Designing an antibody Fv against a DUF2007 domain-containing protein

The target is a DUF2007 domain-containing protein from Alphaproteobacteria: MIAIIKTNNPVTMSFARSVLQDSDIGFFMADVNASILEGSVGAILIRLMIIDEDEADARKALIAAGLEKELEPPSK

The starting design, numbered sequentially along each chain, is: VH: EVQLQQSGAELVKPGASVKLSCTSSGFTITSYSIQWVKQRPEEGLEWIGRINASLGTTKYDPKFQGKATITVDTSSNTAYLQLNSLTSEDTALYYCTRSEISDIGYFDYWGQGTLVTVSA VL: DIQMTQSPASLSASVGETVTITCRASGNIYGLLSWFQQKQGKSPQLLVYSASNLFDGVPSRFSGSGSGTQYSLKINSLQPEDFGTYYCQHPDVYRSTFGGGTKLEIK

Co-folded model of the target and the binder:
């Protein structure tokens, strides 16, 4: 499982989910617990999770839909 | 009032095929994926596969490739599981359940199960 | 391939007690884990999704927790209707995996 997008923007999340649904790419939304500077303490970033095997197809679909700037970098 | 109604028990002979049905009410099947799960006596739950009822695309556990075929008839809100070349290992309860289309987070509502008994 | 190890396999407890059932994943599943209850002769029913979210209509005495590879279902103040078998599930889009189950008997 990898996070393809991390965002608290509900418009971005809703659009990304729609793009993945149209491509029959399964996803899961996960919360991220983070402890950082006071202004961000307790903030929860929503992670759009997909399986590793779908990463290439998901990136292609999301880029084609205009979401390239929202993508998490490949971690490997 | 979400319900998945499964077809009745089957008693079949080894080598035969059977087609089980799962009819949905209280929701539109094309907004969901229909999942199939096997439970042998004295054993746990085993995922067979699913169908995206909007796209008609399927996925299977490798152990069920060639054994199981999942289809859907959207006009009747019904998903089907066909099991081929039955053996005693196929004697089990078979459940259908639903998940949101492409959302793999959970299986929220389950059918009552269909018992398939394979007997010589 | 993620393997799910559920423990204990069986558990006896009295009404009013608190019990905890655990699932361990062979790799990080990022909270993608559900808990199900199956009463004798009935289909499984969803209790908890996304590790910690209580499904609608499930009593608040049930709670899920965990992260990474370790997850737990806690049942506070057991009721007679809570006996049955409990399963964890990791619903991978390629392949869904269930834990081996925990049979809860109430004494």
């Amino acid at each position: 499982m990898i996070a393809i997008i991390k965002t608290n923007n509900p418009v971005t999340m809703s659009f990304a989910r729609s793009v993945l649904q149209d491509s029959d790419i399964g996803f899961f939304m996960a919360d991220v617990n983070a402890s950082i500077l006071e202004g961000s303490v307790g903030a929860i970033l929503i992670r759009l999770m997909i399986i590793d095997e779908d990463e290439a197809d998901a990136r292609k679909a999301l880029i084609a839909a205009g979401l390239e700037k929202e993508l998490e970098p490949p971690s490997k | 009032e979400v319900q998945l109604q499964q077809s009745g028990a089957e008693l079949v002979k080894p080598g035969a095929s059977v087609k089980l049905s799962c009819t949905s009410s209280g929701f539109t099947i094309t907004s969901y994926s229909i999942q199939w799960v096997k439970q042998r006596p004295e054993e746990g739950l085993e995922w067979i596969g699913r169908i995206n009822a909007s796209l008609g695309t399927t996925k299977y556990d490798p152990k069920f490739q060639g054994k199981a075929t999942i289809t859907v008839d959207t006009s009747s809100n019904t998903a089907y599981l066909q099991l081929n070349s039955l053996t005693s290992e196929d004697t089990a309860l078979y459940y259908c359940t639903r998940s949101e289309i492409s959302d793999i987070g959970y299986f929220d509502y389950w059918g009552q199960g269909t018992l398939v008994t394979v007997s010589a | 391939d993620i393997q799910m190890t559920q423990s204990p396999a069986s558990l006896s407890a009295s009404v009013g007690e608190t019990v905890t059932i655990t699932c361990r994943a062979s790799g990080n599943i990022y909270g993608l884990l559900s808990w199900f209850q199956q009463k004798q002769g009935k289909s499984p029913q969803l209790l908890v999704y996304s590790a910690s979210n209580l499904f609608d209509g499930v009593p608040s005495r049930f709670s899920g927790s965990g992260s990474g590879t370790q997850y737990s279902l806690k049942i506070n103040s057991l009721q007679p209707e809570d006996f049955g078998t409990y399963y964890c599930q990791h619903p991978d889009v390629y392949r869904s995996t269930f834990g081996g189950g925990t049979k809860l008997e109430i004494k």

All structures and changes in binding described here are computed predictions, and none has been checked by experiment.

Q: Round 1 changes heavy Leu55 to Asn in CDR-H2 and heavy Asp103 to Glu in CDR-H3. How does this compare with the starting design?

A: Predicted binding is weaker. One replacement makes a hydrophobic side chain polar, and the other lengthens an acidic one. Neither design can be placed reliably on the target, so contacts cannot explain the result. The start remains the working design.

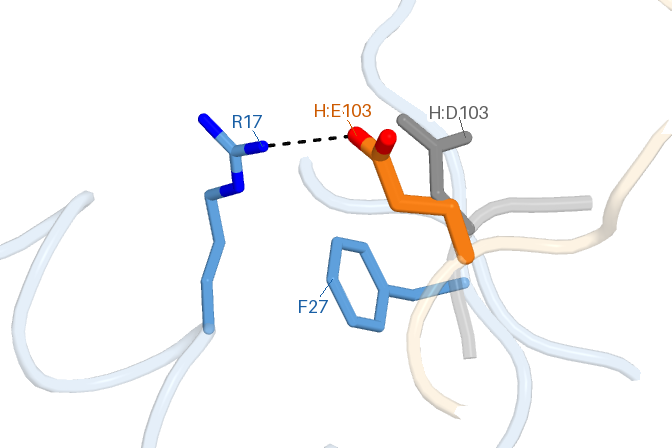
Heavy Asp103 to Glu is shown with target Arg17 and Phe27, with the old side chain gray, the new one orange and target residues blue. Throughout, dashed lines are the polar contacts of just the one model drawn; the description keeps to bonds found in a majority of the models.

Q: Round 2 changes light Tyr30 to Phe and light Leu32 to Val, both in CDR-L1. What happens?

A: The pair scores below the working design and is dropped. It removes a hydroxyl and shortens a hydrophobic side chain, but the binding position is still too uncertain to say which change matters.

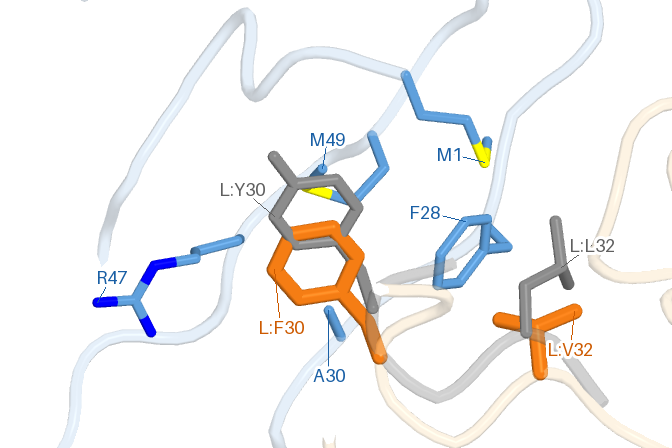
Light Tyr30 to Phe and Leu32 to Val are shown with target Met1, Phe28, Ala30, Arg47 and Met49.

Q: Round 3 changes heavy Arg50 to Met in CDR-H2. What is the effect?

A: The replacement is predicted to be damaging, and Arg stays. Met offers a long side chain without the positive charge. Neither version yields a dependable model of the complex from which to read a cause.

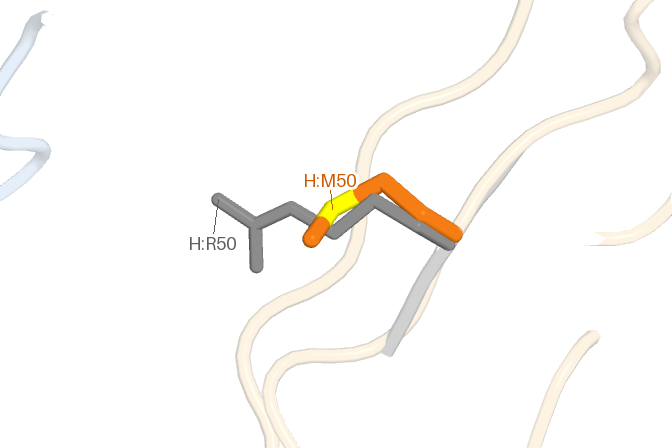
Heavy Arg50 to Met is shown with the old binder laid onto the new pose and no target residue near enough to draw.

Q: Round 4 changes light Val93 to Asn in CDR-L3. How does the design fare?

A: The modelled interaction gets stronger, and this variant becomes the working design. Where the complex was previously ill-defined, light Asn93 now rests against target Gly26, in a loop. Glycine leaves its backbone exposed, so a small polar amide may suit this surface better than a branched hydrocarbon.

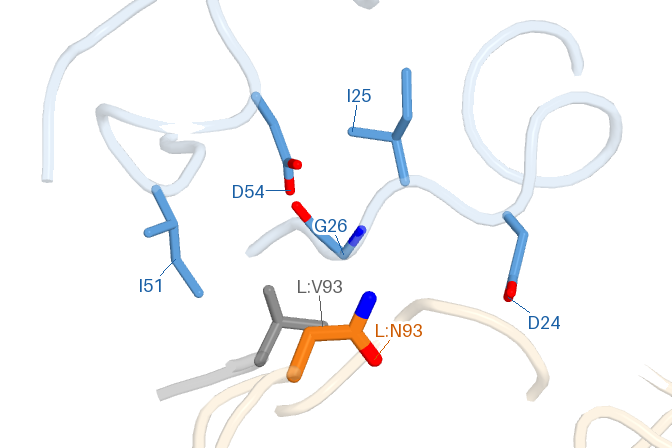
Light Val93 to Asn is shown with target Asp24, Ile25, Gly26, Ile51 and Asp54.

Q: Round 5 changes heavy Ser102 to Gly and heavy Tyr106 to Lys, both in CDR-H3. What follows?

A: The pair outperforms the working design in silico, and both replacements are kept. Heavy Ser102 touched target Gln21 and Phe27 and hydrogen-bonded to the backbone of target Ile25. Gly keeps only the existing backbone-to-backbone hydrogen bond with target Phe27, a strand residue. Heavy position 106 has no lasting target contact as Tyr or Lys, and light Asn53 loses a hydrogen bond to target Asn33.

These losses do not explain the gain. Gly may let the loop sit more comfortably against the strand, but its effect cannot be separated from that of Lys.

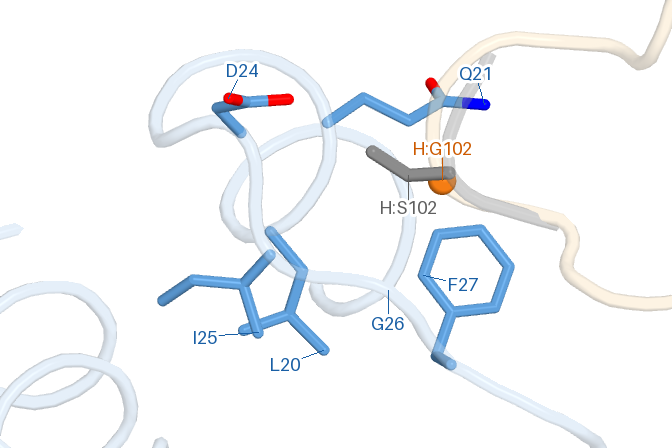
Heavy Ser102 to Gly is shown with target Leu20, Gln21, Asp24, Ile25, Gly26 and Phe27.

Q: Round 6 changes heavy Thr57 to Glu in CDR-H2 and light Asp92 to Glu in CDR-L3. What is the result?

A: Predicted binding is much weaker, and neither replacement is kept. Heavy Thr57 hydrogen-bonded to target Asp24, while light Asp92 had no consistent contact. The variant can no longer be positioned with confidence. Exchanging a hydroxyl for a negative charge beside an aspartate is a plausible cause, although the light-chain replacement could contribute.

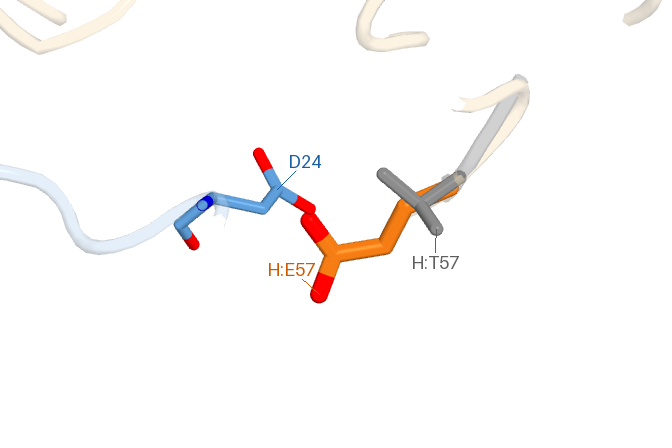
Heavy Thr57 to Glu is shown with target Asp24, with the variant laid onto the earlier design's pose.

Q: Round 7 changes heavy Asp103 to Glu in CDR-H3 and light Tyr94 to Asn in CDR-L3. How do they perform?

A: Together they are predicted to be advantageous, and both enter the working design. Heavy Asp103 only grazed target Arg17 and Phe27. Glu, one carbon longer, forms a salt bridge with that helical arginine and lies against the phenylalanine. Light Tyr94 had no stable partner, whereas Asn hydrogen-bonds to target Asp54. Contact with target Phe28 also passes from light Ser50 to light Tyr30.

Either replacement could account for the gain. Heavy Glu103 was also part of the weaker pair in round 1, so its value may depend on the residues around it.

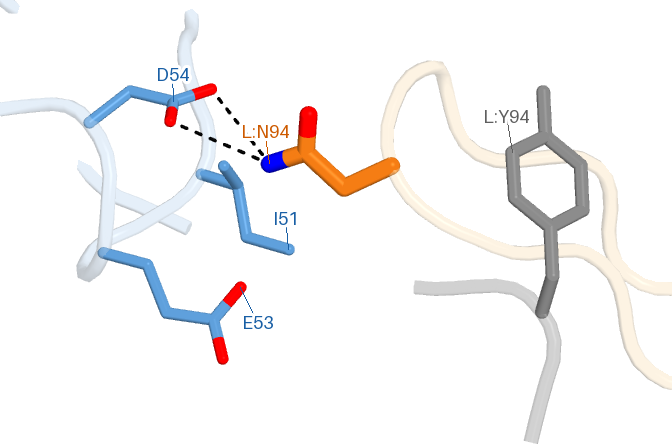
Light Tyr94 to Asn is shown with target Ile51, Glu53 and Asp54, with the old binder laid onto the new pose.

Q: Round 8 changes light Tyr30 to Gln in CDR-L1 and light Asn93 to Ser in CDR-L3. What happens to the design?

A: It scores far below the working design, which stands. Light Tyr30 lay against target Met1 and Phe28. Gln still touches target Met1 and adds a hydrogen bond to its backbone, but loses the phenylalanine. Light Asn93 hydrogen-bonded to the backbone of target Asp24 and touched target Gly26, while the shorter Ser merely brushes target Ile51. The loss of either the ring or the amide's reach could be responsible.

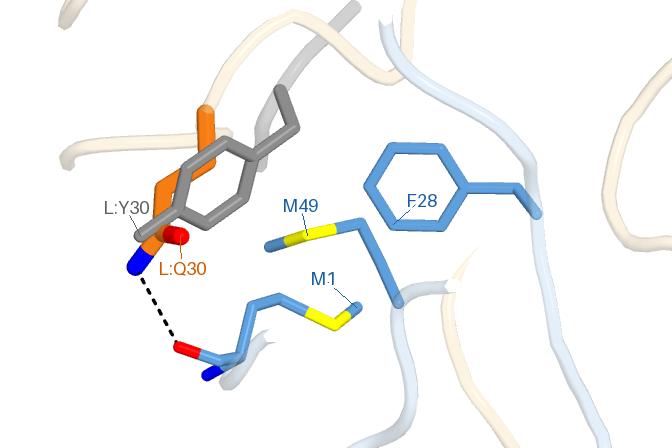
Light Tyr30 to Gln is shown with target Met1, Phe28 and Met49.

Q: Round 9 changes heavy Leu55 to Val in CDR-H2 and light Tyr30 to Val in CDR-L1. What is the outcome?

A: The modelled interaction gets much weaker, and both replacements are discarded. Heavy Val55 lacks the contact that Leu made with target Asp24, and light Val30 keeps target Met1 but loses Phe28. The binder shifts, breaking the salt bridge from heavy Arg50 and the hydrogen bonds from heavy Asn52 and Thr57, all to target Asp24.

In the new position, heavy Glu100 forms a salt bridge with target Arg17, and light Ser50 and Asn53 hydrogen-bond to the backbone of target Met29. These apparently cannot compensate, which suggests that the hold on target Asp24 is important.

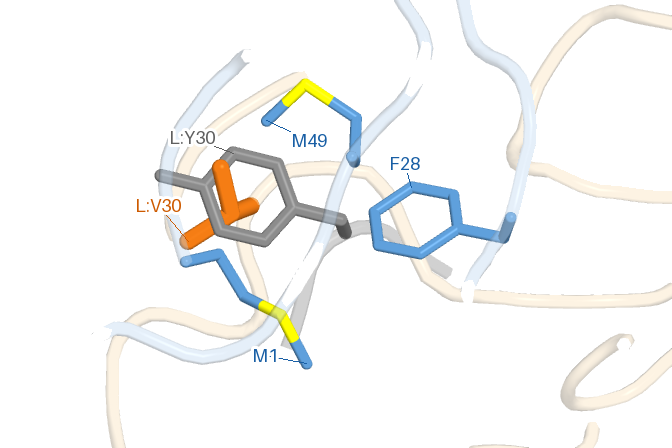
Light Tyr30 to Val is shown with target Met1, Phe28 and Met49.

Q: Round 10 changes heavy Ala53 to Ser in CDR-H2. What does this do?

A: Predicted binding is about the same, and the working design keeps Ala. Neither residue makes a persistent target contact, so the added hydroxyl seems to have nothing to offer the interface.

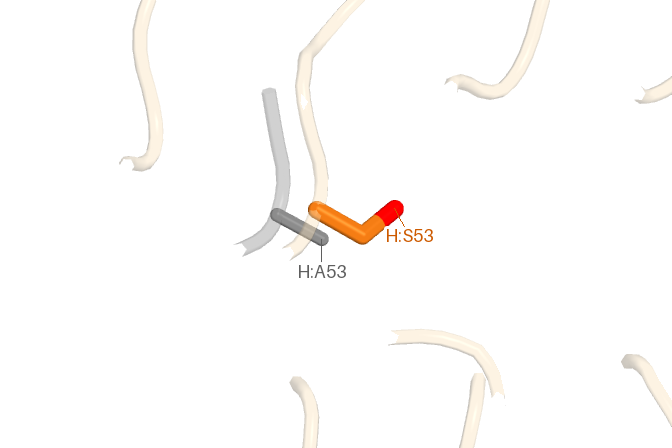
Heavy Ala53 to Ser is shown, with no target residue near enough to draw.

Q: Round 11 changes heavy Thr57 to Val in CDR-H2. How does the variant compare?

A: It underperforms badly in silico, so Thr stays. Val has nearly the same shape but carries a methyl in place of the hydroxyl, so it cannot make the hydrogen bond to target Asp24. As in round 6, the complex becomes uncertain. Because this replacement is made alone and adds no charge, it points to the hydroxyl as the feature that matters.

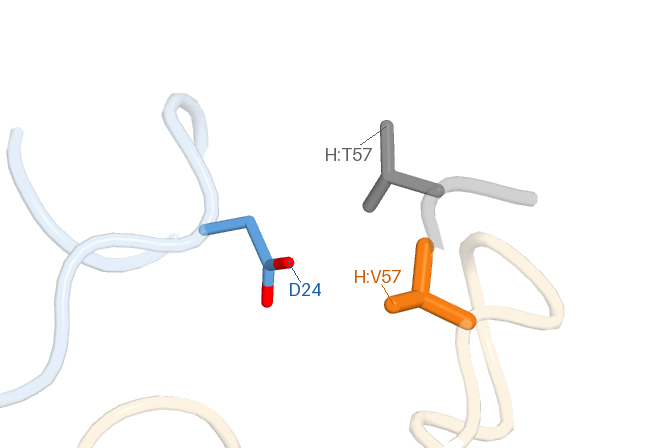
Heavy Thr57 to Val is shown with target Asp24.

Q: Round 12 changes heavy Ile104 to Met in CDR-H3. What is the effect?

A: Predicted binding is stronger, and Met joins the working design. It preserves Ile's contacts with target Gly26 and Phe27, including the backbone-to-backbone hydrogen bond with the latter, and also reaches target Ile51. A longer, unbranched side chain probably fills this hydrophobic patch better.

The light chain adjusts too. Its Tyr30 trades target Phe28 for Arg47, its Ser50 regains target Phe28, and its Asn94 comes to rest against target Glu53.

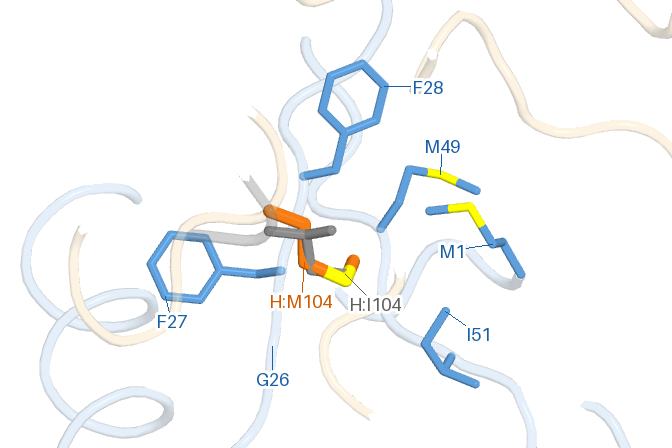
Heavy Ile104 to Met is shown with target Met1, Gly26, Phe27, Phe28, Met49 and Ile51.

Q: Round 13 changes heavy Ile101 to Leu in CDR-H3. How does it fare?

A: The replacement is predicted to be tolerated, with no clear gain, and Ile is retained. Both isomers lie against target Gln21. With Leu, the hydrogen bond from this position's backbone to that glutamine disappears, as does the contact between light Tyr30 and target Arg47. Neither seems essential here.

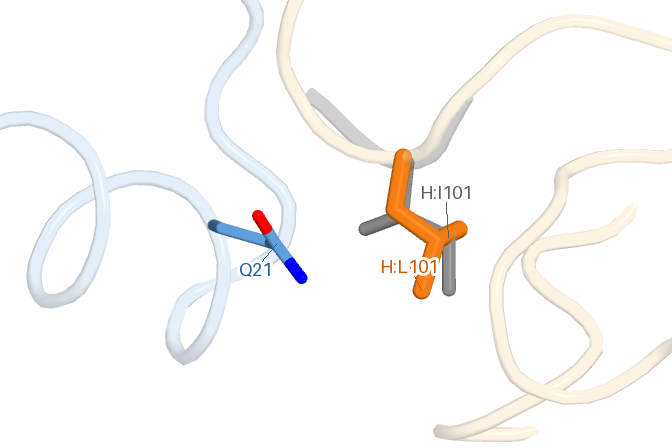
Heavy Ile101 to Leu is shown with target Gln21.

Q: Round 14 changes light Tyr30 to Leu in CDR-L1. What happens?

A: The modelled interaction gets weaker, and Tyr stays. Tyr spanned target Met1, Arg47 and Met49, whereas Leu reaches only the first. Light Asn94 also loses its hydrogen bond and packing with target Glu53. Hydrophobicity alone appears insufficient, and the broad ring may help seat the light chain. The pairs containing Gln, Val or Phe here also scored lower, though none isolates this position.

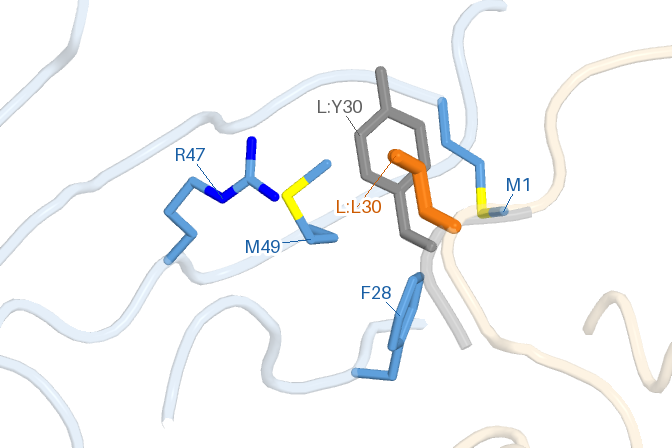
Light Tyr30 to Leu is shown with target Met1, Phe28, Arg47 and Met49.

Q: Round 15 changes heavy Gly102 to Glu in CDR-H3. What is the result?

A: This is predicted to be highly damaging, and Gly is kept. Glu gains a salt bridge with target Arg17 and touches target Gln21 and Phe27, but the backbone-to-backbone hydrogen bond with that phenylalanine is gone. Heavy Ile101 also loses its backbone hydrogen bond to target Gln21, and heavy Met104 loses target Ile51. Both Ser and Gly allowed the backbone pairing, so a larger side chain probably pushes the loop out of place.

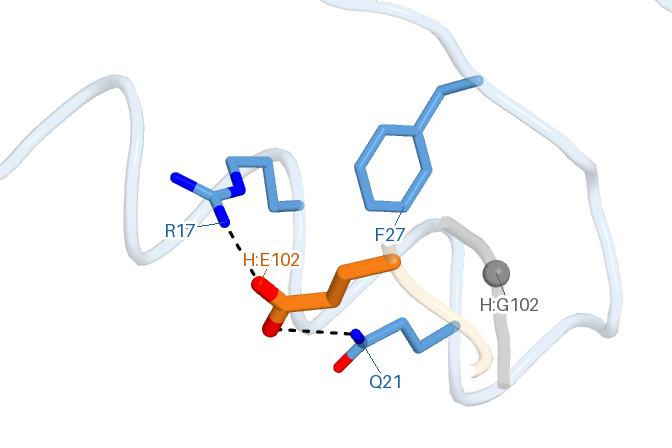
Heavy Gly102 to Glu is shown with target Arg17, Gln21 and Phe27, with the old binder laid onto the new pose.

Q: Round 16 changes light Asn53 to Thr in CDR-L2. How does it compare?

A: It scores level with the working design and is not adopted. Neither side chain holds a regular contact with the target. Light Tyr30 again loses target Arg47 at no evident cost.

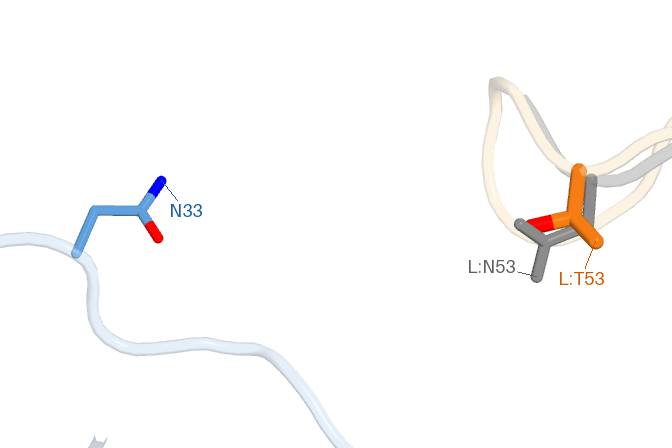
Light Asn53 to Thr is shown with target Asn33.

Q: Round 17 changes heavy Glu103 to Gln in CDR-H3. What follows?

A: Predicted binding is essentially unchanged, and Glu stays. Gln remains against target Phe27 and meets target Arg17 with a hydrogen bond instead of a salt bridge. Length and a polar tip seem to count for more here than charge.

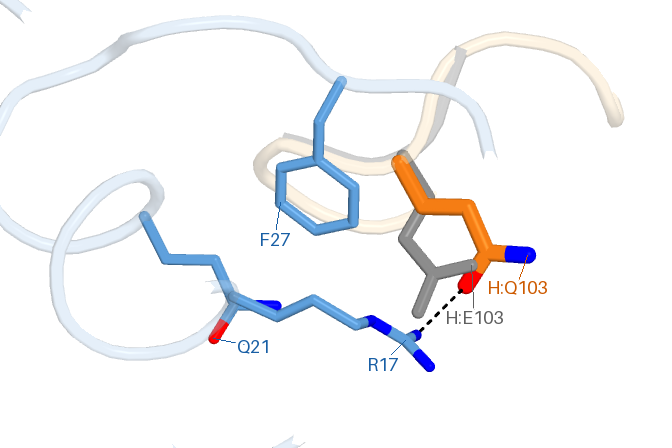
Heavy Glu103 to Gln is shown with target Arg17, Gln21 and Phe27.

The best design overall is the one from round 12. It carries heavy Ser102 to Gly, Asp103 to Glu, Ile104 to Met and Tyr106 to Lys, with light Val93 to Asn and Tyr94 to Asn. Its predicted binding is much stronger than that of the start, and its interface is modelled with confidence.

Its sequence is: VH: EVQLQQSGAELVKPGASVKLSCTSSGFTITSYSIQWVKQRPEEGLEWIGRINASLGTTKYDPKFQGKATITVDTSSNTAYLQLNSLTSEDTALYYCTRSEIGEMGKFDYWGQGTLVTVSA VL: DIQMTQSPASLSASVGETVTITCRASGNIYGLLSWFQQKQGKSPQLLVYSASNLFDGVPSRFSGSGSGTQYSLKINSLQPEDFGTYYCQHPDNNRSTFGGGTKLEIK

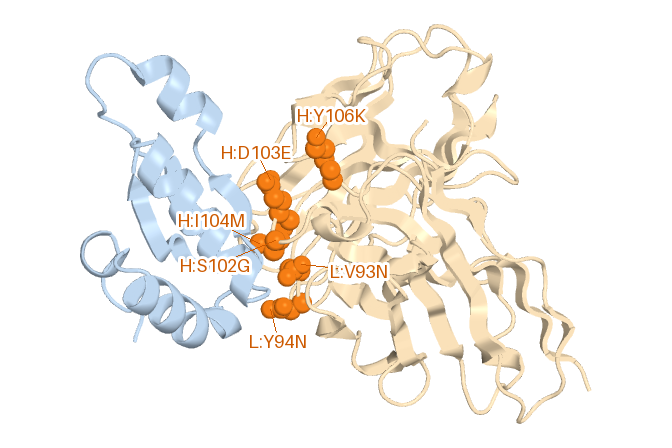
The final complex is shown with the target pale blue, the binder pale orange and the side chains that differ from the start as orange spheres.

The predictions favor a binder that surrounds target Asp24 with a positive charge and hydrogen-bond donors, supplied by heavy Arg50, Asn52 and Thr57, with heavy Leu55 alongside. They favor pairing the CDR-H3 backbone with target Phe27, using a very small residue at heavy 102, Glu or Gln at heavy 103 to reach target Arg17, and Met at heavy 104 to reach target Ile51. Either Ile or Leu at heavy 101 can cover target Gln21.

On the light chain, the models prefer Tyr30 across target Met1 and Met49, and the interface includes light Leu32 and Ser50 against target Phe28. Small amides suit CDR-L3, with light Asn93 at target Gly26 and light Asn94 at target Glu53 and Asp54. The changes to avoid are removing the hydroxyl at heavy 57, shrinking the side chain at light 30, and adding bulk at heavy 102, even when that brings a new salt bridge.